# Designing a nanobody against ribosomal protein bS6

Target, bacterial small ribosomal subunit protein bS6: MRKPYEMVFILRPDLDEAQVRAAVERVTARIVERGGEVRSTEPWGKRRLAYPIRKHREGYYVLVRFDLDGQRVQDLKSAVALHEEVIRFLVCEAVPVQAPEAPAPVAAEAVPAGGGEAGC

Starting nanobody, numbered sequentially along the chain: EVQLVESGGGLVQAGGSLRLSCAASGSVRFVLEMGWYRQAPGKQRVVVASIWRDGDTYYSNSVKGRFTISRDNAKNTVYLQMNSLKPEDTAVYYCWLGGRGAREYWGQGTQVTVSS

A model of the two together, with the target as the first chain:
């Protein structure tokens, strides 16, 4: 079934503005091609990395929130991994906001937290 | 507003162990990465270890095999198990969190002193 996901991906820091826009469009197209729906795209800009990745000390960060059938997530990850412009990414199931304001006991409602491919 | 609270520092003999912990509190909506930096006297602050939201880890070469980072995502807490400590590990250890927008948050630091 369709579930909410978040992807953070980091682009090479040497891309210009047009190249960044094109890269974001290409990566998000991988979601739509698999029957997903992009809810938001939030560029965070060029930021320092905690440690070098592919010898880069900076990267251009983008957060994408989307819905996708959980069975398609591994295929999505495989497709995103082929993009040379992406130096790192992660995909995690989004934590739903449903608490009625009191701290709920950890109910039988599974937080997408562990087990299988779904969580972080 | 995010606040980081560190604990577990102190004085230990060479070869000993310490466990640092750091809890994030406040308006913590999204945690991309958490980790530890350290700063020895007269040196710049450098990364020791980090752990990403998906569990992927990084260790500096100076601590690989001796230190282990872990996190509890439900509590927004990161831990650093430090084994086989050396006098060279003496430093102020800072908890660090990368949040939404790649905003950086820092703890106040905790002193770790390793005597020979």
């Amino acid at each position: 079934m369709r579930k909410p996901y978040e992807m953070v991906f980091i682009l090479r820091p040497d891309l210009d503005e047009a190249q960044v826009r094109a890269a974001v469009e290409r990566v998000t197209a991988r979601i739509v091609e698999r029957g997903g729906e992009v809810r938001s795209t939030e560029p965070w800009g060029k930021r320092r990395l905690a440690y070098p990745i592919r010898k880069h000390r900076e990267g251009y960060y983008v957060l994408v929130r989307f819905d996708l059938d959980g069975q398609r997530v591994q295929d999505l990850k495989s497709a995103v991994a082929l993009h040379e412009e992406v130096i790192r990414f992660l995909v995690c199931e989004a934590v739903p906001v449903q608490a009625p304001e009191a701290p709920a006991p950890v109910a039988a409602e599974a937080v997408p937290a562990g087990g299988g491919e779904a969580g972080c | 507003e995010v606040q980081l609270v560190e604990s577990g520092g102190g004085l230990v003999q060479a070869g000993g162990s310490l466990r640092l912990s750091c809890a994030a509190s406040g308006s913590v909506r999204f945690v991309l990465e958490m980790g530890w930096y350290r700063q020895a006297p007269g040196k710049q602050r450098v990364v020791v270890a980090s752990i990403w939201r998906d569990g992927d880890t990084y260790y500096s070469n100076s601590v690989k095999g001796r230190f282990t980072i872990s996190r509890d995502n439900a509590k927004n807490t990161v831990y650093l198990q430090m084994n086989s400590l050396k006098p060279e590990d003496t430093a102020v250890y800072y908890c660090w969190l990368g949040g939404r927008g790649a905003r950086e948050y820092w703890g106040q630091g905790t002193q770790v002193t390793v005597s020979s």

All structures and binding outcomes here are predictions from computer-generated interfaces, not measurements.

## 1. W52D/Y58L/E104D

Would W52D/Y58L/E104D outcompete the parent, the starting nanobody? No, it is predicted to lose heavily.

In CDR2, W52 packs on target I10, R88 and L90 and hydrogen-bonds to Y51, which Y58 also contacts. CDR3's E104 forms a salt bridge with target R48. The mutant cannot be placed reliably; losing the aromatic rings is a plausible cause.

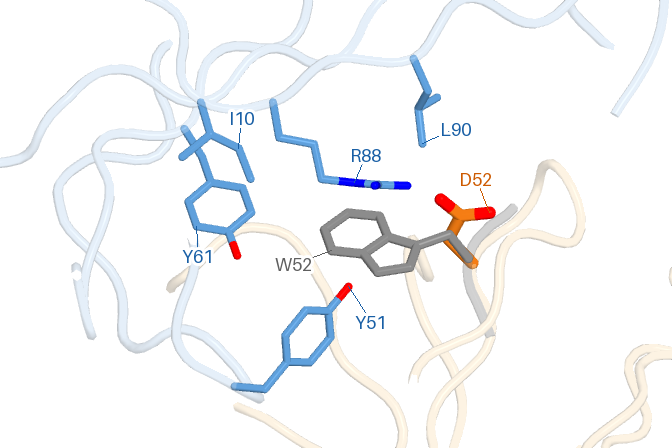
W52D on the parent's pose near target I10, Y51, R88 and L90, with the old side chain gray, the new orange and the target blue. Each close-up shows one of several predicted models, with close polar atoms joined by dashes; a bond that most other predictions lack is treated as absent in the text.

## 2. R100Y/G101L

Is R100Y/G101L a gain, a loss or a wash? A large predicted loss.

In the parent's CDR3, R100 pairs with target E42 and packs on W44, while G101's backbone hydrogen-bonds to target R47. In the shifted pose, Y100 finds no lasting partner and L101 only grazes W44. Either mutation could be responsible.

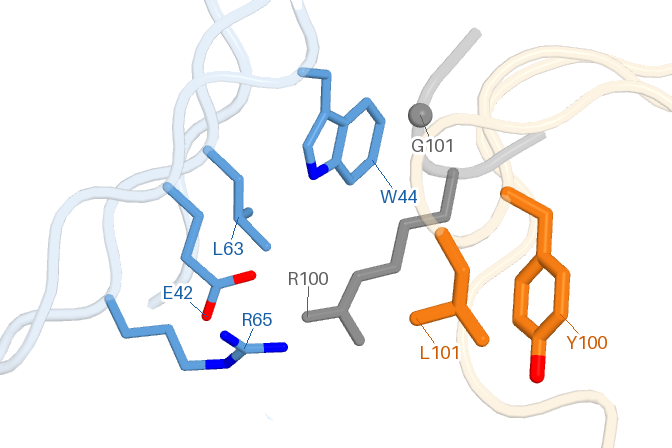
R100Y/G101L beside target E42, W44, L63 and R65.

## 3. D56Y/G101S

How does D56Y/G101S change binding? It sharply erodes predicted binding.

At CDR2 position 56, tyrosine still packs on target R88 but cannot replace aspartate's salt bridge. S101 loses the backbone hydrogen bond to target R47. Both polar links may matter.

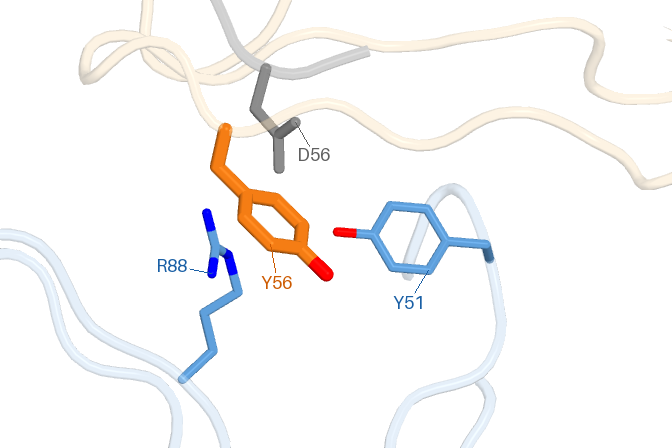
D56Y beside target Y51 and R88.

## 4. R100H/G101R

Is R100H/G101R a better binder than the parent? No, it is predicted to be far poorer.

Neither new residue holds onto the target, so the links to its E42 and R47 disappear. Binder F30 also slips off target E6 and W44. Moving the positive charge one position along apparently does not preserve its role.

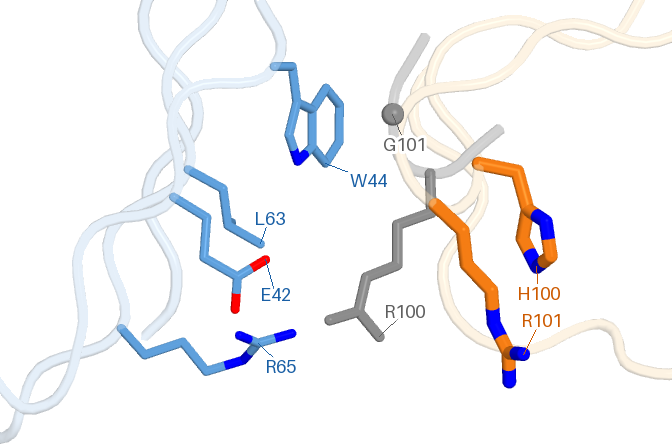
R100H/G101R beside target E42, W44, L63 and R65.

## 5. Y58F/G101D/E104D

Would Y58F/G101D/E104D beat the parent? No, it is expected to fall far behind.

No dependable pose emerges. F58 keeps the ring that meets target Y51, but the shorter D104 may not reach target R48, and D101 may constrain the loop near target R47. The individual effects remain unresolved.

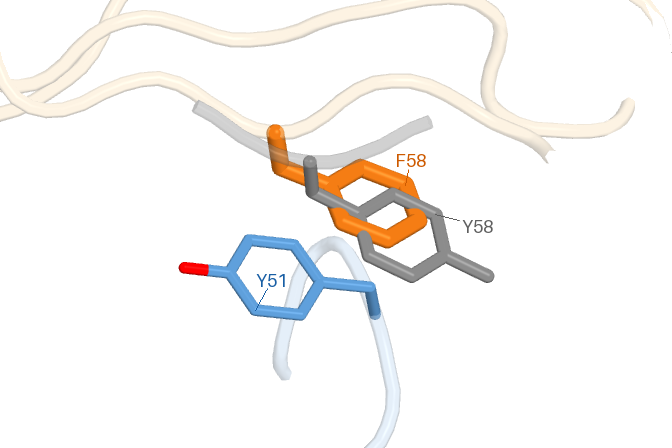
Y58F beside target Y51.

## 6. E33D

Does E33D bring a gain, a loss or neither? A predicted loss.

CDR1's E33 only brushes target A50 and Y51. The shorter D33 gains a salt bridge with target R47 as the pose shifts, so the contacts do not explain the setback.

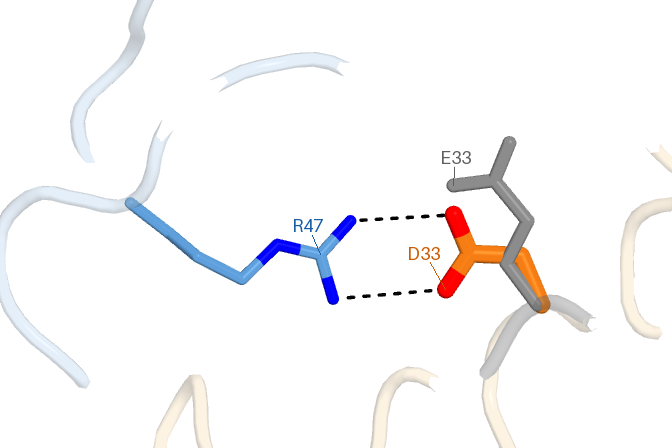
E33D near target R47, with the parent laid onto the new pose.

## 7. F30W/E33M

What does F30W/E33M do to binding? It boosts predicted binding, and this mutant becomes the parent.

In CDR1, W30 keeps phenylalanine's packing on target E6, V8 and W44 and adds a hydrogen bond to E6, which the indole NH can donate. M33 merely skims target Y51, and binder L32 leaves target L90. Tryptophan is the likelier contributor, though it is not tested alone.

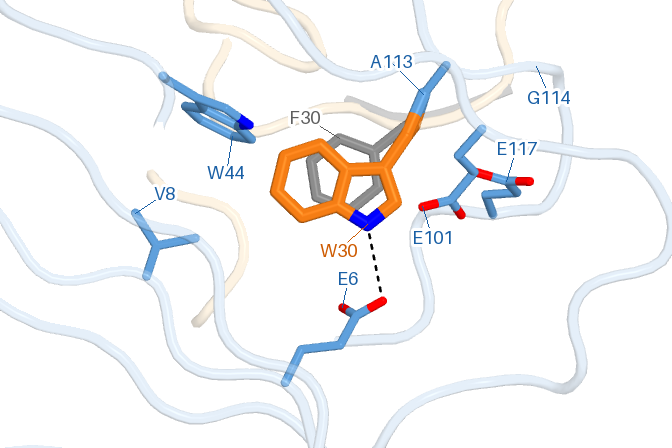
F30W near target E6, V8 and W44, with the parent laid onto the new pose.

## 8. R29H/R53Y/D54Y

Does R29H/R53Y/D54Y make a better binder? No, a far poorer one by prediction.

CDR1's R29 has little contact to lose. In CDR2, however, R53 forms a salt bridge with target E6 and packs on C92 and C120, while D54 rests on target L90. The mutant has no trustworthy pose, perhaps because the tyrosines add bulk and remove that charge pair.

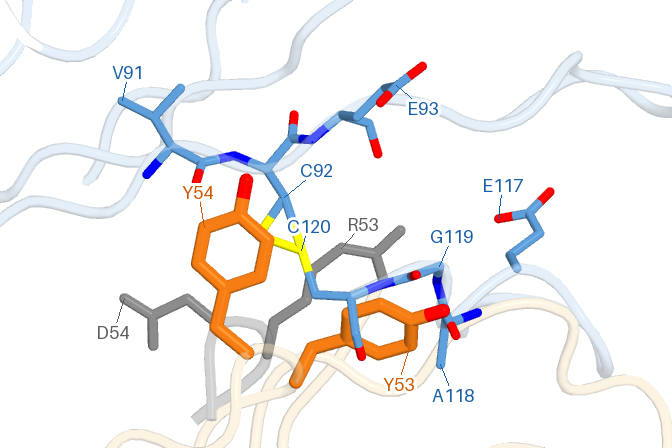
R53Y/D54Y on the parent's pose near target V91, C92, E93 and C120.

## 9. G98R

Would G98R outcompete the parent? Yes, it is predicted to, and it is carried forward.

CDR3's G98 has no regular partner. Arginine hydrogen-bonds to target Y61 and the backbone of R48, while binder A102 gains packing on Y61. This lone mutation suggests that a long hydrogen-bond donor can use sites glycine leaves unoccupied.

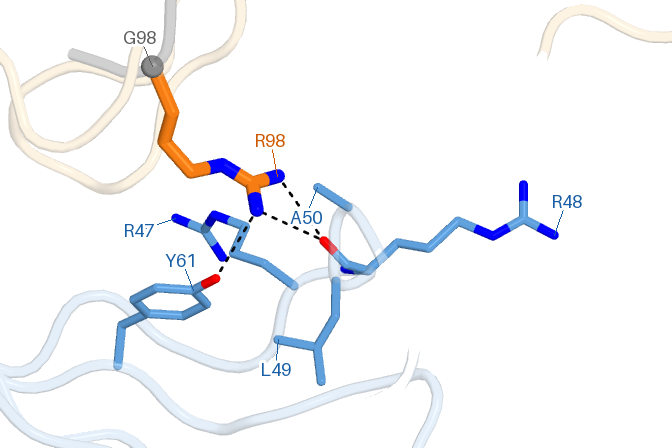
G98R beside target R47, R48, A50 and Y61.

## 10. R29F/M33R/W52Q

Gain, loss or wash for R29F/M33R/W52Q? A heavy predicted loss.

The nanobody binds in a different pose, with F29 on target W44 and R47, and both R33 and Q52 engaging target E6. These contacts apparently cannot replace W52's broad packing on target I10, Y51, I53, R88 and L90.

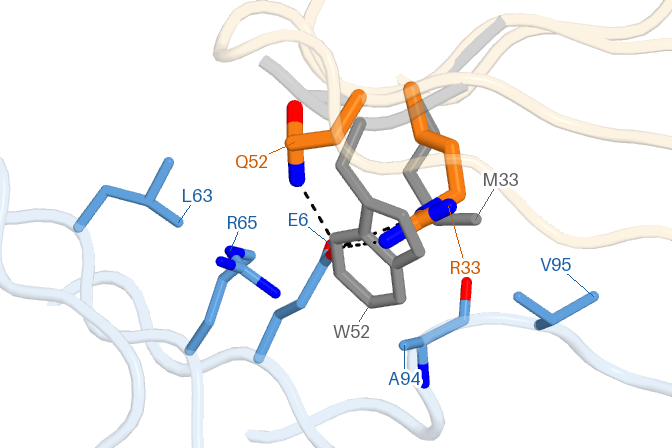
M33R/W52Q near target E6, A94 and V95, with the parent laid onto the new pose.

## 11. G99D

How does G99D affect binding? It greatly weakens predicted binding.

CDR3's G99 just grazes target W44, and D99 makes no lasting contact. Yet the pose shifts: binder W30 leaves W44, and binder R53 and R100 lose their salt bridges to target E6 and E42. Glycine may permit a loop shape that supports these contacts.

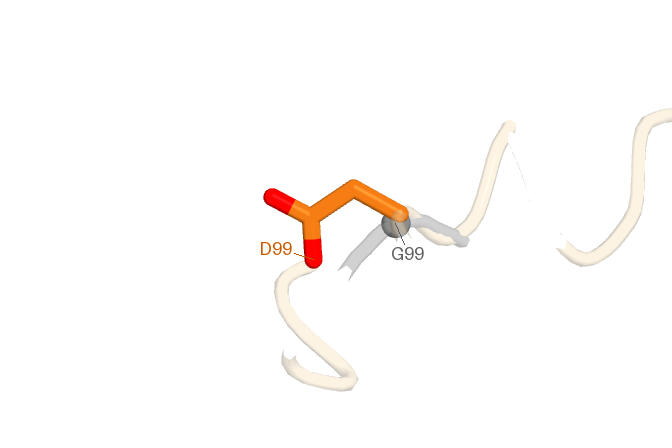
G99D with the parent laid onto the new pose and no target residue close enough to draw.

## 12. S27V/D54F/R98E

Is S27V/D54F/R98E the better binder? No, it is expected to be much poorer.

No reliable pose is found. CDR1's S27 has no steady contact to lose, while F54 adds bulk by target L90. Glutamate at 98 cannot donate arginine's hydrogen bonds to target R48 and Y61, making it a likely culprit.

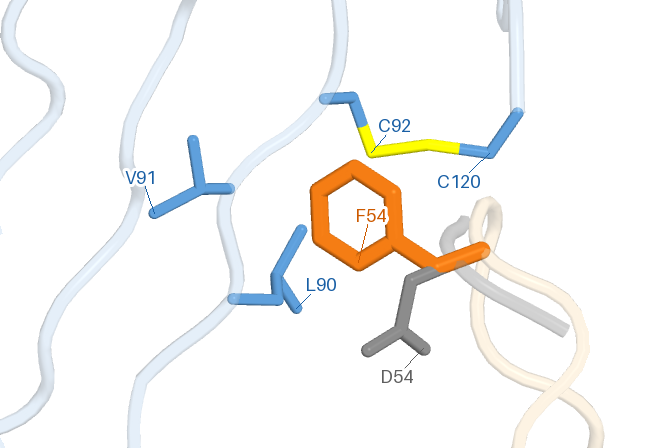
D54F on the parent's pose near target L90, V91, C92 and C120.

## 13. M33E/M34R/R100Y

Would M33E/M34R/R100Y win against the parent? Yes, it is predicted to, and it becomes the new parent.

Y100 trades arginine's salt bridge with target E42 for a hydrogen bond, keeps W44 and adds packing on L63. It also removes a positive charge near target R65. In CDR1, the restored E33 hardly contacts the target and R34 has no steady partner, though framework Y37 and V47 now pack on target A50.

Tyrosine's fit is a plausible but unisolated cause. The same mutation fares badly in mutant 2, with G101L and an earlier parent, so context appears to matter.

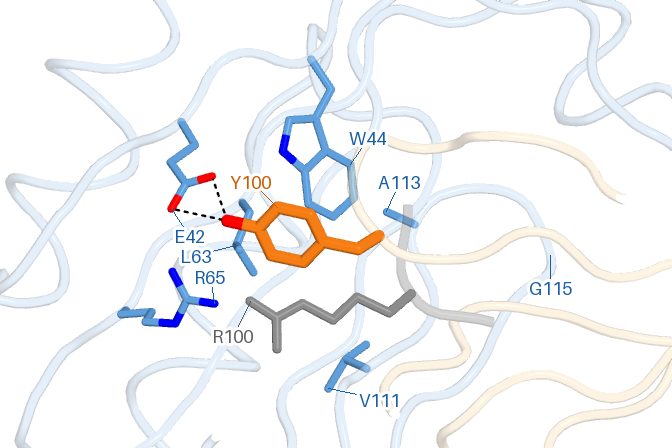
R100Y beside target E42, W44, L63 and R65.

## 14. W52R/D56G

Does W52R/D56G come out as a gain, a loss or a wash? A predicted loss.

R52 still packs on target R88 and L90 but gives up I10 and Y51. It also brings positive charge near R88 just as G56 removes the salt bridge there, probably an unfavorable combination.

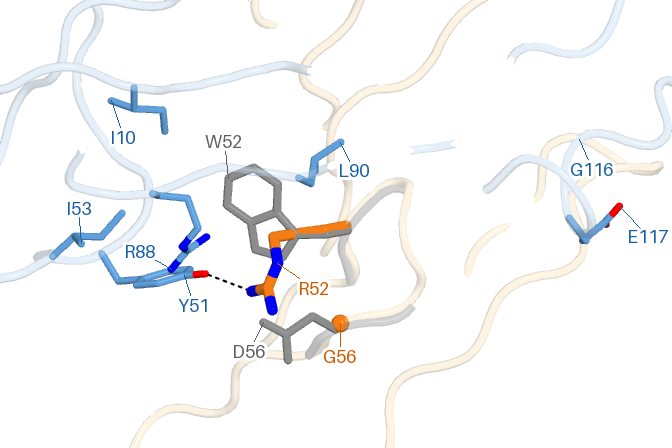
W52R/D56G beside target I10, Y51, R88 and L90.

## 15. D54I

What happens to binding with D54I? Predicted binding stays about the same, and the parent is kept.

Isoleucine packs on target L90 as aspartate does. Binder A102 gains a backbone hydrogen bond to target R47, while binder R53 leaves target C92. Position 54 seems not to need its charge in this parent.

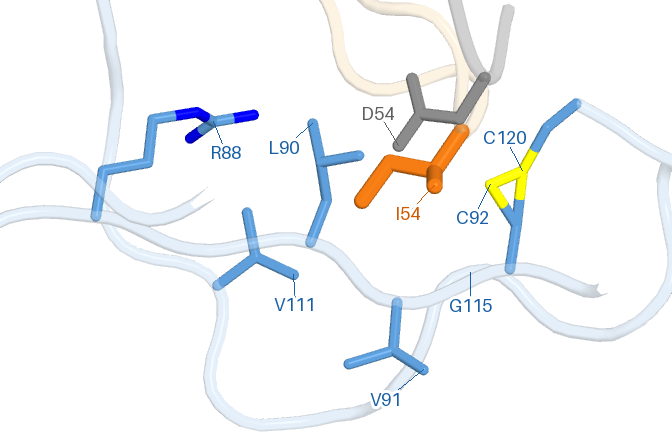
D54I beside target R88, L90 and C92.

## 16. D56S/W96R

Does D56S/W96R bind better than the parent? No, it is predicted to bind far worse.

S56 reduces the salt bridge with target R88 to a hydrogen bond, and CDR3's R96 loses tryptophan's packing on target A50. Binder W30 also loses its bond to target E6 and its packing on V8 and W44, suggesting that the disruption spreads across the interface.

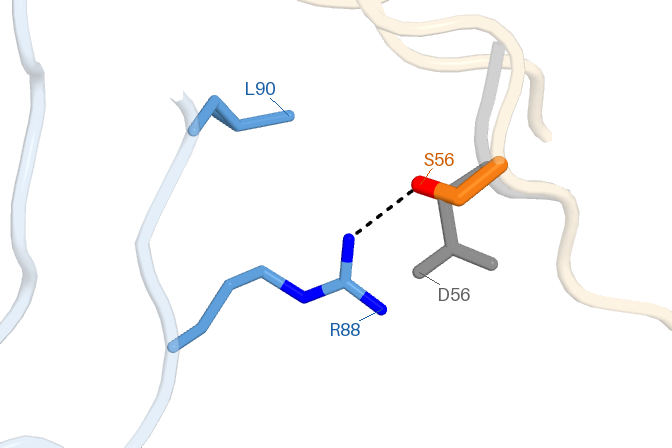
D56S near target R88 and L90, with the parent laid onto the new pose.

## 17. R29I/Y100G/G101M

Would R29I/Y100G/G101M outcompete the parent? Probably not: they are predicted to be evenly matched, and the parent stays.

Position 29 contributes little contact either way. G100 gives up target E42 and L63, but M101 packs on target W44 and keeps the backbone hydrogen bond to R47. Methionine may compensate for the missing ring, so glycine is not essential at 101.

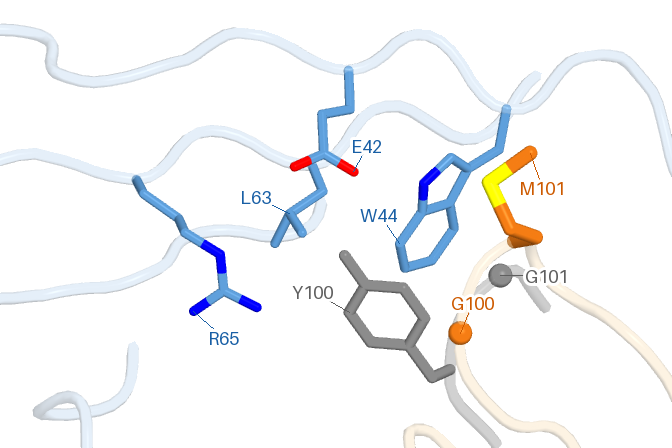
Y100G/G101M beside target E42, W44, L63 and R65.

## The best design

Mutant 13 is the best overall, with a confidently modelled interface and far better predicted binding than the start. Its net mutations are F30W/M34R/G98R/R100Y.

Its sequence: EVQLVESGGGLVQAGGSLRLSCAASGSVRWVLERGWYRQAPGKQRVVVASIWRDGDTYYSNSVKGRFTISRDNAKNTVYLQMNSLKPEDTAVYYCWLRGYGAREYWGQGTQVTVSS

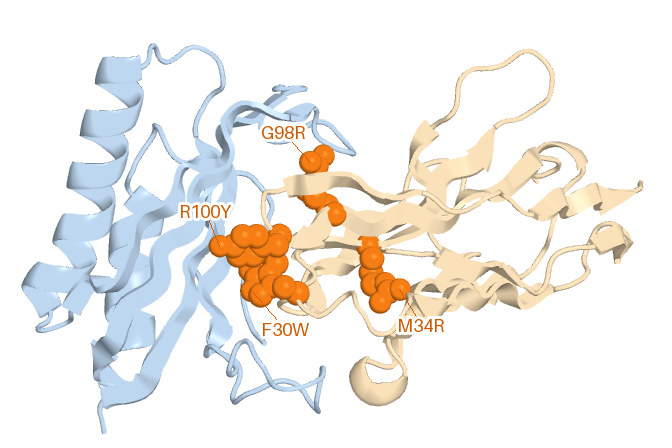
The final complex, with the target pale blue, the binder pale orange and side chains that differ from the start as orange spheres.

## What bS6 wants from a binder

The predictions favor large nonpolar side chains on the target's strands, ideally with a hydrogen-bonding group. Binder W30 covers target E6, V8 and W44, and W52 covers I10, Y51, R88 and L90. Y100 meets E42, W44 and L63, although M101 paired with G100 appears to be an alternative. Binder L32, Y58 and W96 add packing on target V8, Y51 and A50, respectively.

Around this core, the predictions favor a positive residue at binder position 53 for target E6, an acid at 56 for R88, and arginine at 98 for Y61 and the R48 backbone. Position 101 should keep its backbone bond to target R47, while 54 accepts aspartate or isoleucine.

They argue against aspartate at binder positions 33 and 99. Replacing W52, R53, D56, W96 or R98, or placing an aromatic ring at 54, also looks risky, though that evidence comes only from combined mutations.